Side-chain changes in a minibinder against ribosomal protein eS24

The target is small ribosomal subunit protein eS24 from Thermoproteaceae.

Target sequence: MSAESFNIVHIRENKLLARRELLVEAVHQNASTPTRQSVREWVAKQLGIDISNVFVRRIKTEFGRGRSLAEVHVYNDSKIARVIEPLYILARNLGEEGKKLLEEAKKRRNERREKKKRKKK

Starting minibinder sequence: SEELEAYYREYQQGRRELLRGLRFLLRRYAKNGYLSPSEERLFAAAQRLLAAVMDMIENPKPDRARLQKLRRANAEQMRALREAMREARD

Predicted starting complex, target first:
């Protein structure tokens, strides 16, 4: 489901983390809370940038008003985002690619834990 | 392989060190409104470590020669960042 309208209500440049930090308002009186993907698509279109650089951190719905606020990080380079953003944010924003990254990381963590247990014994 | 596991471990270590340095700089900048000369040097070291870590992401399954080069570069920049961090804390 998508919002009836979106608006960027705040932008902050974070030069140290190489990103813009946006607060995006979504009005969705006749629909449920917008999806992360719909917010990403709208932001990418508004800024004229590749959607791979857009990461939704969270969406907080204003109860009873059909209004949500999305916290969005926009990177100049998606490779920088892959270094800085937590894995769970990457997984939630990058679809199948992000899911594969999360599964791969879990496998490596489990392998290290099992190897460590065997050495300890 | 053990070399590839070490590569991923070192990538993660590089990422953690980078984020530690950037968080320190964020706190200092928020408090002071500027970065001191030593903190500017830490920022430069953070940029170099970022580049080394990004190179590792671009090469998830490097051949042996490239793997050694990428690991060496990451280790070198991690040491440089830790040294710059010590200077910035003083």
């Amino acid at each position: 489901m998508s919002a009836e309208s979106f608006n960027i209500v705040h932008i902050r440049e974070n030069k140290l983390l190489a990103r813009r930090e946006l607060l995006v308002e979504a009005v969705h009186q006749n629909a449920s809370t917008p999806t992360r993907q719909s917010v990403r698509e709208w932001v990418a279109k508004q800024l004229g940038i590749d959607i791979s650089n857009v990461f939704v951190r969270r969406i907080k719905t204003e109860f009873g008003r059909g209004r949500s606020l999305a916290e969005v990080h926009v990177y100049n380079d998606s490779k920088i985002a892959r270094v800085i953003e937590p894995l769970y944010i990457l997984a939630r924003n990058l679809g199948e690619e992000g899911k594969k990254l999360l599964e791969e990381a879990k496998k490596r963590r489990n392998e290290r834990r099992e190897k460590k247990k065997r050495k300890k014994k | 392989s053990e070399e590839l596991e070490a590569y991923y471990r070192e990538y993660q270590q590089g990422r953690r060190e980078l984020l530690r340095g950037l968080r320190f700089l964020l706190r200092r900048y928020a408090k002071n409104g500027y970065l001191s000369p030593s903190e500017e040097r830490l920022f430069a070291a953070a940029q170099r470590l970022l580049a080394a870590v990004m190179d590792m992401i671009e090469n998830p399954k490097p051949d042996r020669a490239r793997l050694q080069k990428l690991r060496r570069a990451n280790a070198e920049q991690m040491r440089a960042l830790r040294e710059a961090m010590r200077e910035a804390r003083d």

Every structure and binding outcome here is computed, not measured.

We begin with R15V, in the binder's first helix. The arginine hydrogen-bonds to the backbone of target V83, I84 and E85, and rests against V83. Is valine predicted to be a favourable change?

Result: No, strongly unfavourable. The model cannot place the variant reliably on the target, probably because a short hydrocarbon side chain can neither reach that backbone nor donate hydrogen bonds. The starting design remains the parent, the best design so far, on which each mutation is made.

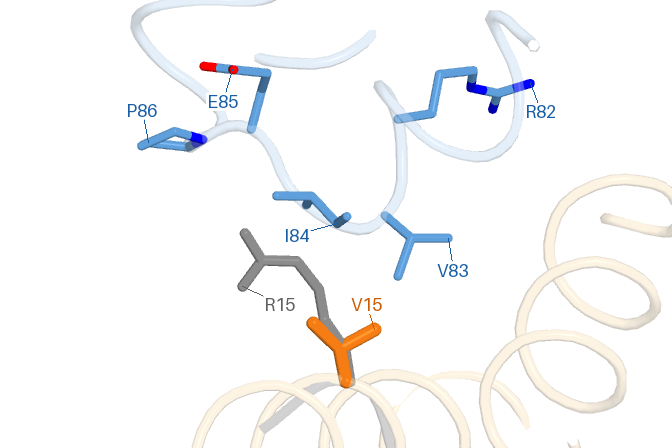
R15V laid onto the parent's pose near target R82 to P86, with the old side chain gray, the new one orange and target residues blue. Throughout, dashed lines are the polar contacts of just the one model drawn; the description keeps to bonds found in a majority of the models.

In the second helix, binder I57 lies against target R82 and V83. Imagine a version that differs from the parent only by I57N. How would its predicted affinity compare?

Result: Much higher in the prediction, and I57N is carried forward. The asparagine only grazes target R82, while binder M54 gains contact with target V83. A small polar residue may suit the space beside a charged arginine better, letting the neighbouring turn of helix settle in.

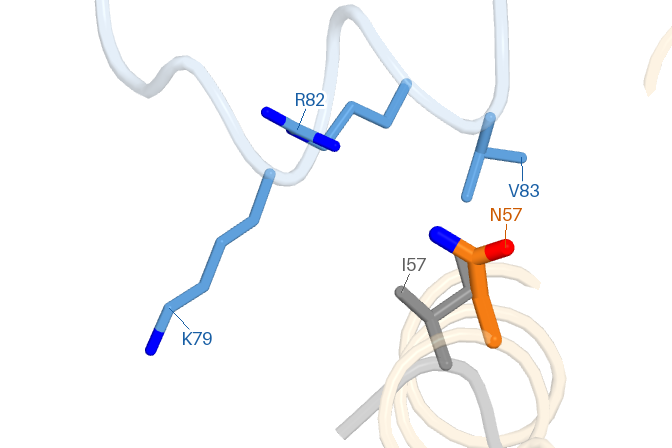
I57N beside target K79, R82 and V83.

Binder M54 now touches target K79, I80 and V83. Judge the M54F variant: does modelled binding drop?

Result: Yes, it is predicted to drop steeply, so methionine stays. No dependable arrangement of the complex emerges. Methionine can bend to fit its surroundings, whereas a rigid phenyl ring probably needs more room than this target helix leaves.

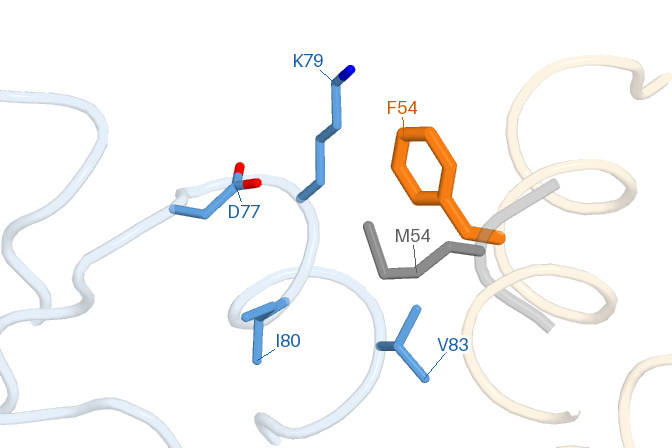
M54F with target D77, K79, I80 and V83.

Binder E58, also in the second helix, leans on target K79 and forms a salt bridge with it. Does E58L make the binder less effective?

Result: Yes, it is computed to bind less effectively, and the parent stands. Leucine still touches target K79 but cannot pair with its positive charge, which is the likely cost.

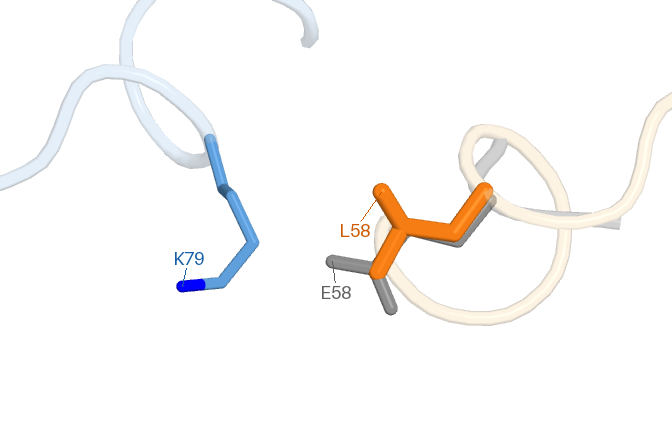
E58L next to target K79.

Over in the third helix, binder L81 makes no consistent contact with the target. How does binding shift, if at all, with L81F?

Result: Predicted binding stays about where it was, and the mutation is not kept. Phenylalanine finds no lasting contact either, so this position seems to lie outside the interface.

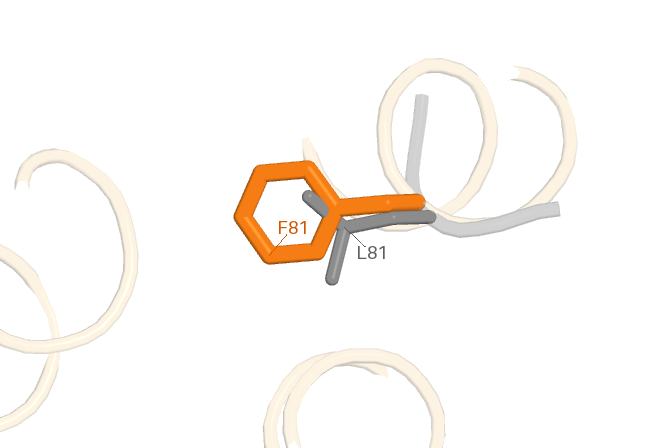
L81F, with no target residue near enough to be drawn.

This round returns to binder R15 and its hydrogen bonds to the backbone of target V83, I84 and E85. Would you call R15Y a favourable change?

Result: No, the prediction is highly unfavourable, and arginine stays. The variant has no convincing docked position. Tyrosine is long and can donate a hydrogen bond, but a hydroxyl on a stiff ring apparently cannot replace a charged group that offers several donors on a flexible arm.

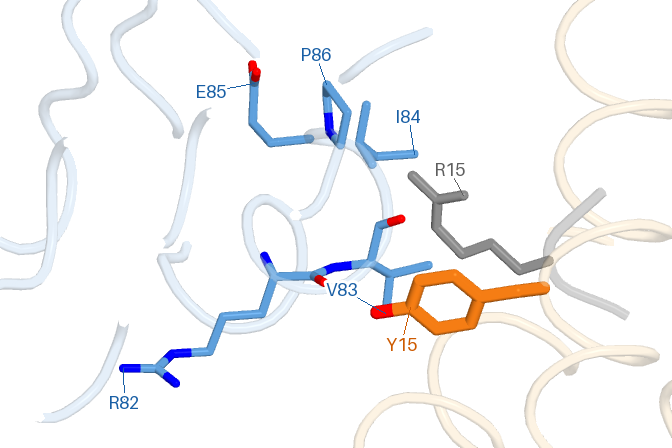
R15Y overlaid on the parent's pose, with target R82, V83, I84, E85 and P86.

Farther along the first helix, binder L26 nestles against L16 and L17 in a target loop. Picture the parent with L26Y as its only change. How would the affinities compare?

Result: The variant's expected affinity is lower, so it is set aside. Tyrosine hydrogen-bonds to target R12 and touches target N14 in place of the leucines. Elsewhere, binder E2 gains a salt bridge to target K115, while binder E5 stops packing against that lysine. The new polar contacts seem not to repay the lost hydrophobic ones.

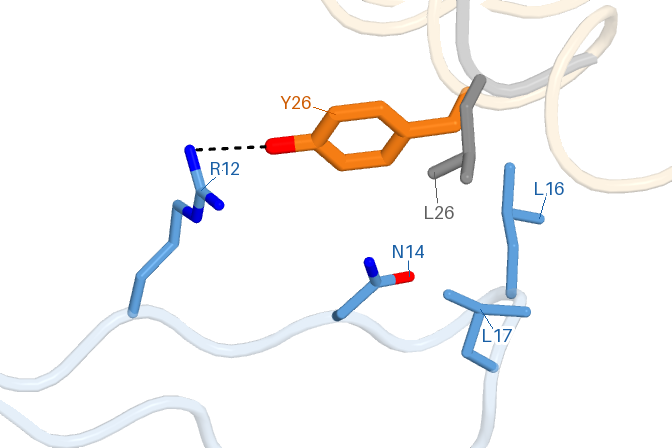
L26Y among target R12, N14, L16 and L17.

Binder L50, in the second helix, sits against target I80 and V83. Consider L50I, which keeps the size and changes the branching. Does binding drop?

Result: Yes, computed binding falls sharply, and leucine is retained. The model loses confidence in how the proteins meet. Isoleucine branches next to the backbone, so it may crowd its own helix while failing to fill the space that leucine's forked tip occupies.

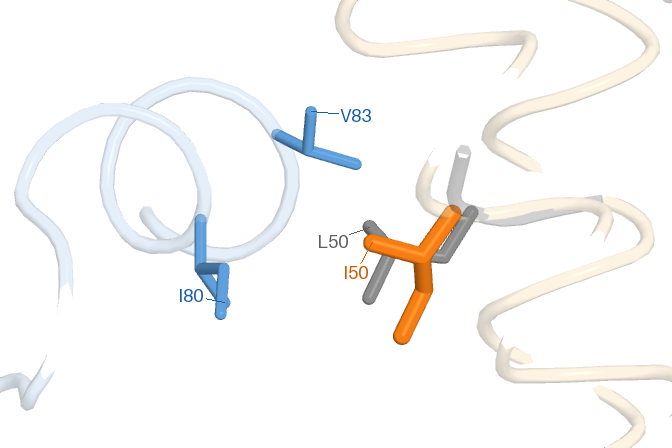
L50I facing target I80 and V83.

In the first helix, binder L19 contacts target I84. Does L19F render the binder less effective?

Result: Yes, it is predicted to bind far less effectively, and the parent is unchanged. Phenylalanine still meets target I84, although binder E5 no longer rests on target K115. These contacts hardly explain so large a loss; perhaps the ring is too bulky for a close fit.

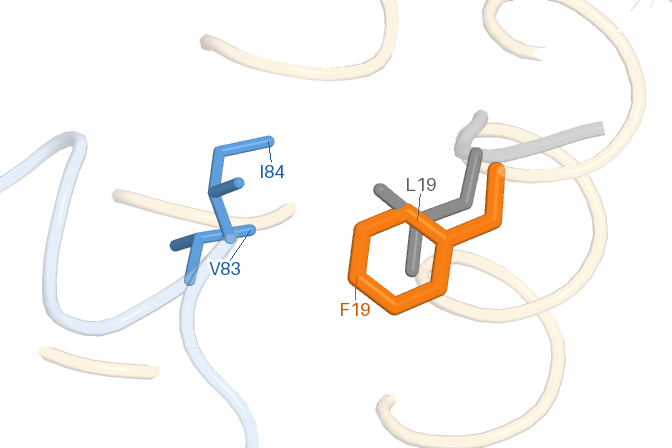
L19F alongside target V83 and I84.

Binder Y29, late in the first helix, only brushes target L16. Which way does binding move, if at all, with Y29A?

Result: Modelled binding moves a long way down, so tyrosine stays. Alanine also skims target L16, and binder E5 again loses its packing against target K115. The contacts leave the size of the effect unexplained, though the ring might support the binder's own fold.

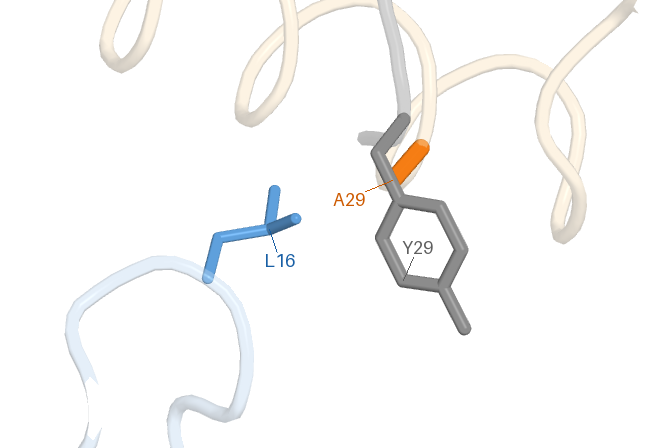
Y29A near target L16.

Now take R15F, at the binder arginine that hydrogen-bonds to the main chain of target V83, I84 and E85. Is this change favourable for binding?

Result: No, it is computed to be very unfavourable and is not kept. As with valine and tyrosine, no trustworthy complex appears. Phenylalanine supplies bulk without side-chain donors, which again suggests that this site depends on arginine's polar tip.

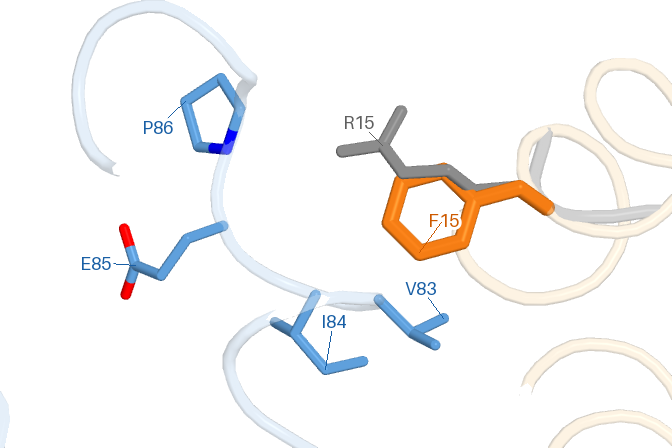
R15F placed on the parent's pose beside target V83, I84, E85 and P86.

Back in the second helix, binder M54 lies across target K79, I80 and V83. Suppose we change the parent only by M54V. Would affinity be higher, lower or comparable?

Result: Predicted affinity is higher, and M54V joins I57N in the parent. Valine keeps target K79 and V83 but lets go of I80. Binder E58 loses its salt bridge to target K79, and binder E5 its packing on target K115, so the contacts alone do not explain the gain. Taken with M54F, it suggests that a compact side chain fits best here.

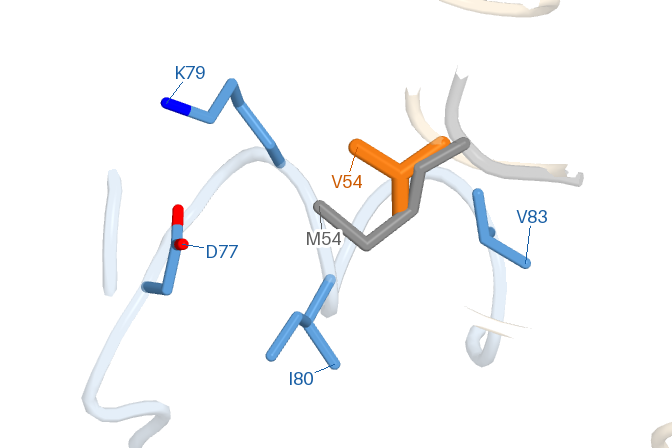
M54V with target D77, K79, I80 and V83.

In this new parent, binder R15 hydrogen-bonds to the backbone of target V83 and E85. Judge R15I: does binding drop?

Result: Yes, it drops heavily in the prediction, and arginine remains. Isoleucine scarcely reaches target V83, the binder shifts position, and binder V54 loses its own contact with that valine. The backbone hydrogen bonds probably help hold the whole interface in register.

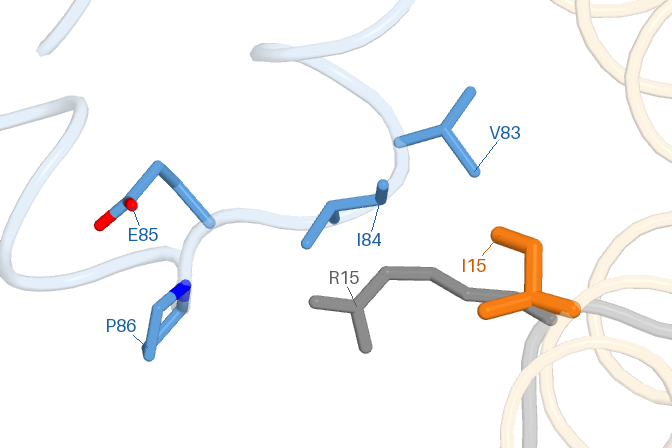
R15I near target V83, I84, E85 and P86.

Binder V53, in the second helix, also presses against target V83. Does V53Y leave the binder less effective?

Result: Yes, it is expected to bind less well, so valine stays. Tyrosine maintains the contact with target V83, but neighbouring binder V54 loses it. The larger ring may prop the helix away from the target.

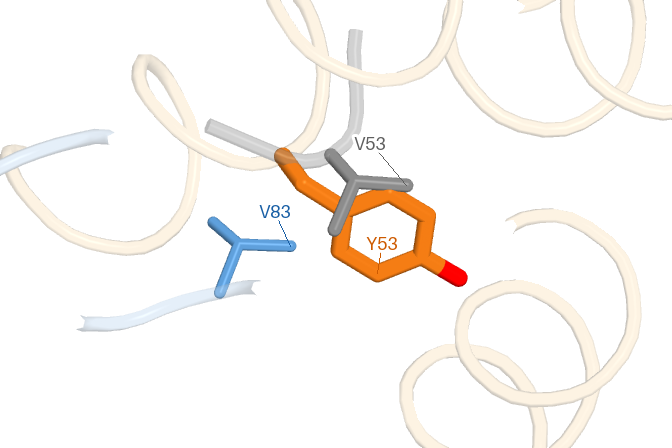
V53Y beside target V83.

Binder E58 still touches target K79, though now without a salt bridge. Can you tell how binding shifts, if at all, with E58R?

Result: Predicted binding shifts far downward, and glutamate is kept. Arginine stays in contact with target K79, bringing like charges together. With E58L in mind, the likely lesson is that negative charge helps here even without a close ion pair.

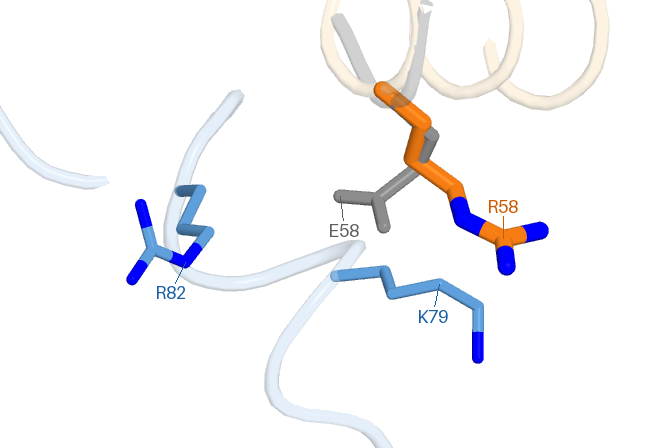
E58R with target K79 and R82.

Early in the first helix, binder Y8 lies against target R108. Would you say Y8W is a favourable change?

Result: The prediction is neutral, neither favourable nor harmful, and the parent stands. Tryptophan rests on target R108 too, suggesting that either aromatic face serves against this arginine.

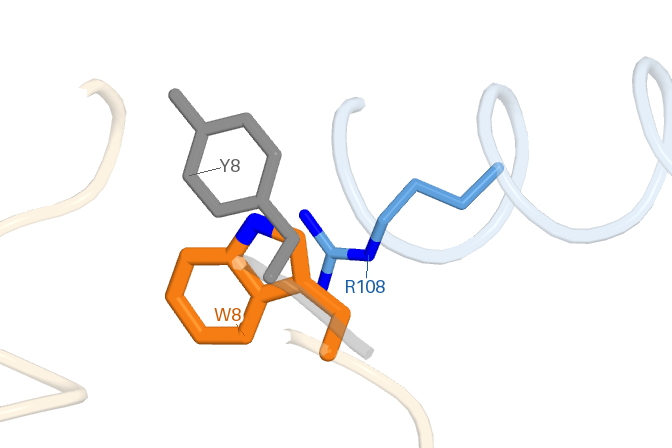
Y8W next to target R108.

The best design overall carries I57N and M54V. It ranks far above the start in predicted binding, and its interface is modelled with confidence.

Final sequence: SEELEAYYREYQQGRRELLRGLRFLLRRYAKNGYLSPSEERLFAAAQRLLAAVVDMNENPKPDRARLQKLRRANAEQMRALREAMREARD

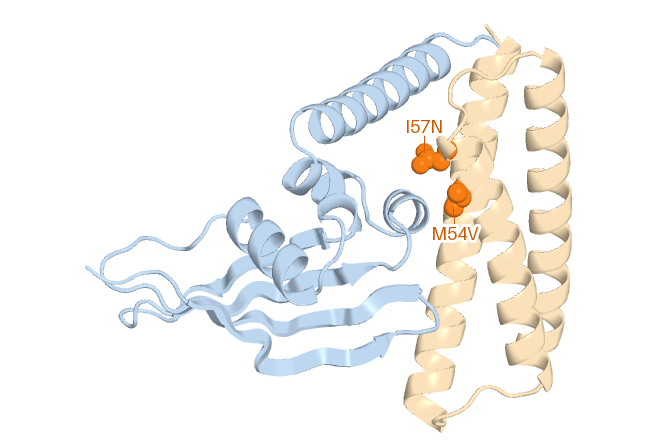
The whole final complex, with the target pale blue, the binder pale orange and the side chains changed by I57N and M54V as orange spheres.

So what does this target want from a binder? The predictions favour arginine at binder position 15, hydrogen-bonding to the backbone of target V83 and E85. Valine, isoleucine, phenylalanine and tyrosine all fare far worse. Around it they favour closely fitted aliphatic side chains: binder L19 on target I84, binder L50 on target I80 and V83, and binder V53 and V54 on target V83. Aromatic rings at 19, 53 and 54 are best avoided, as is even isoleucine at 50.

Near target K79 and R82, the predictions prefer asparagine to isoleucine at binder position 57, and glutamate to leucine or arginine at 58. The target's L16 and L17 form another hydrophobic patch, covered by binder L22, L26 and F43. Of these only L26 is varied, and it does better than tyrosine. Nearby binder Y29 is worth keeping despite its slight contact.

Toward the target's far end, binder position 8 accepts tyrosine or tryptophan against target R108, and binder E5 forms a salt bridge with target K115 whose value is untested. Overall, the predictions favour keeping the backbone hydrogen bonds, matching the charge of target K79, and covering the hydrophobic patches without extra bulk.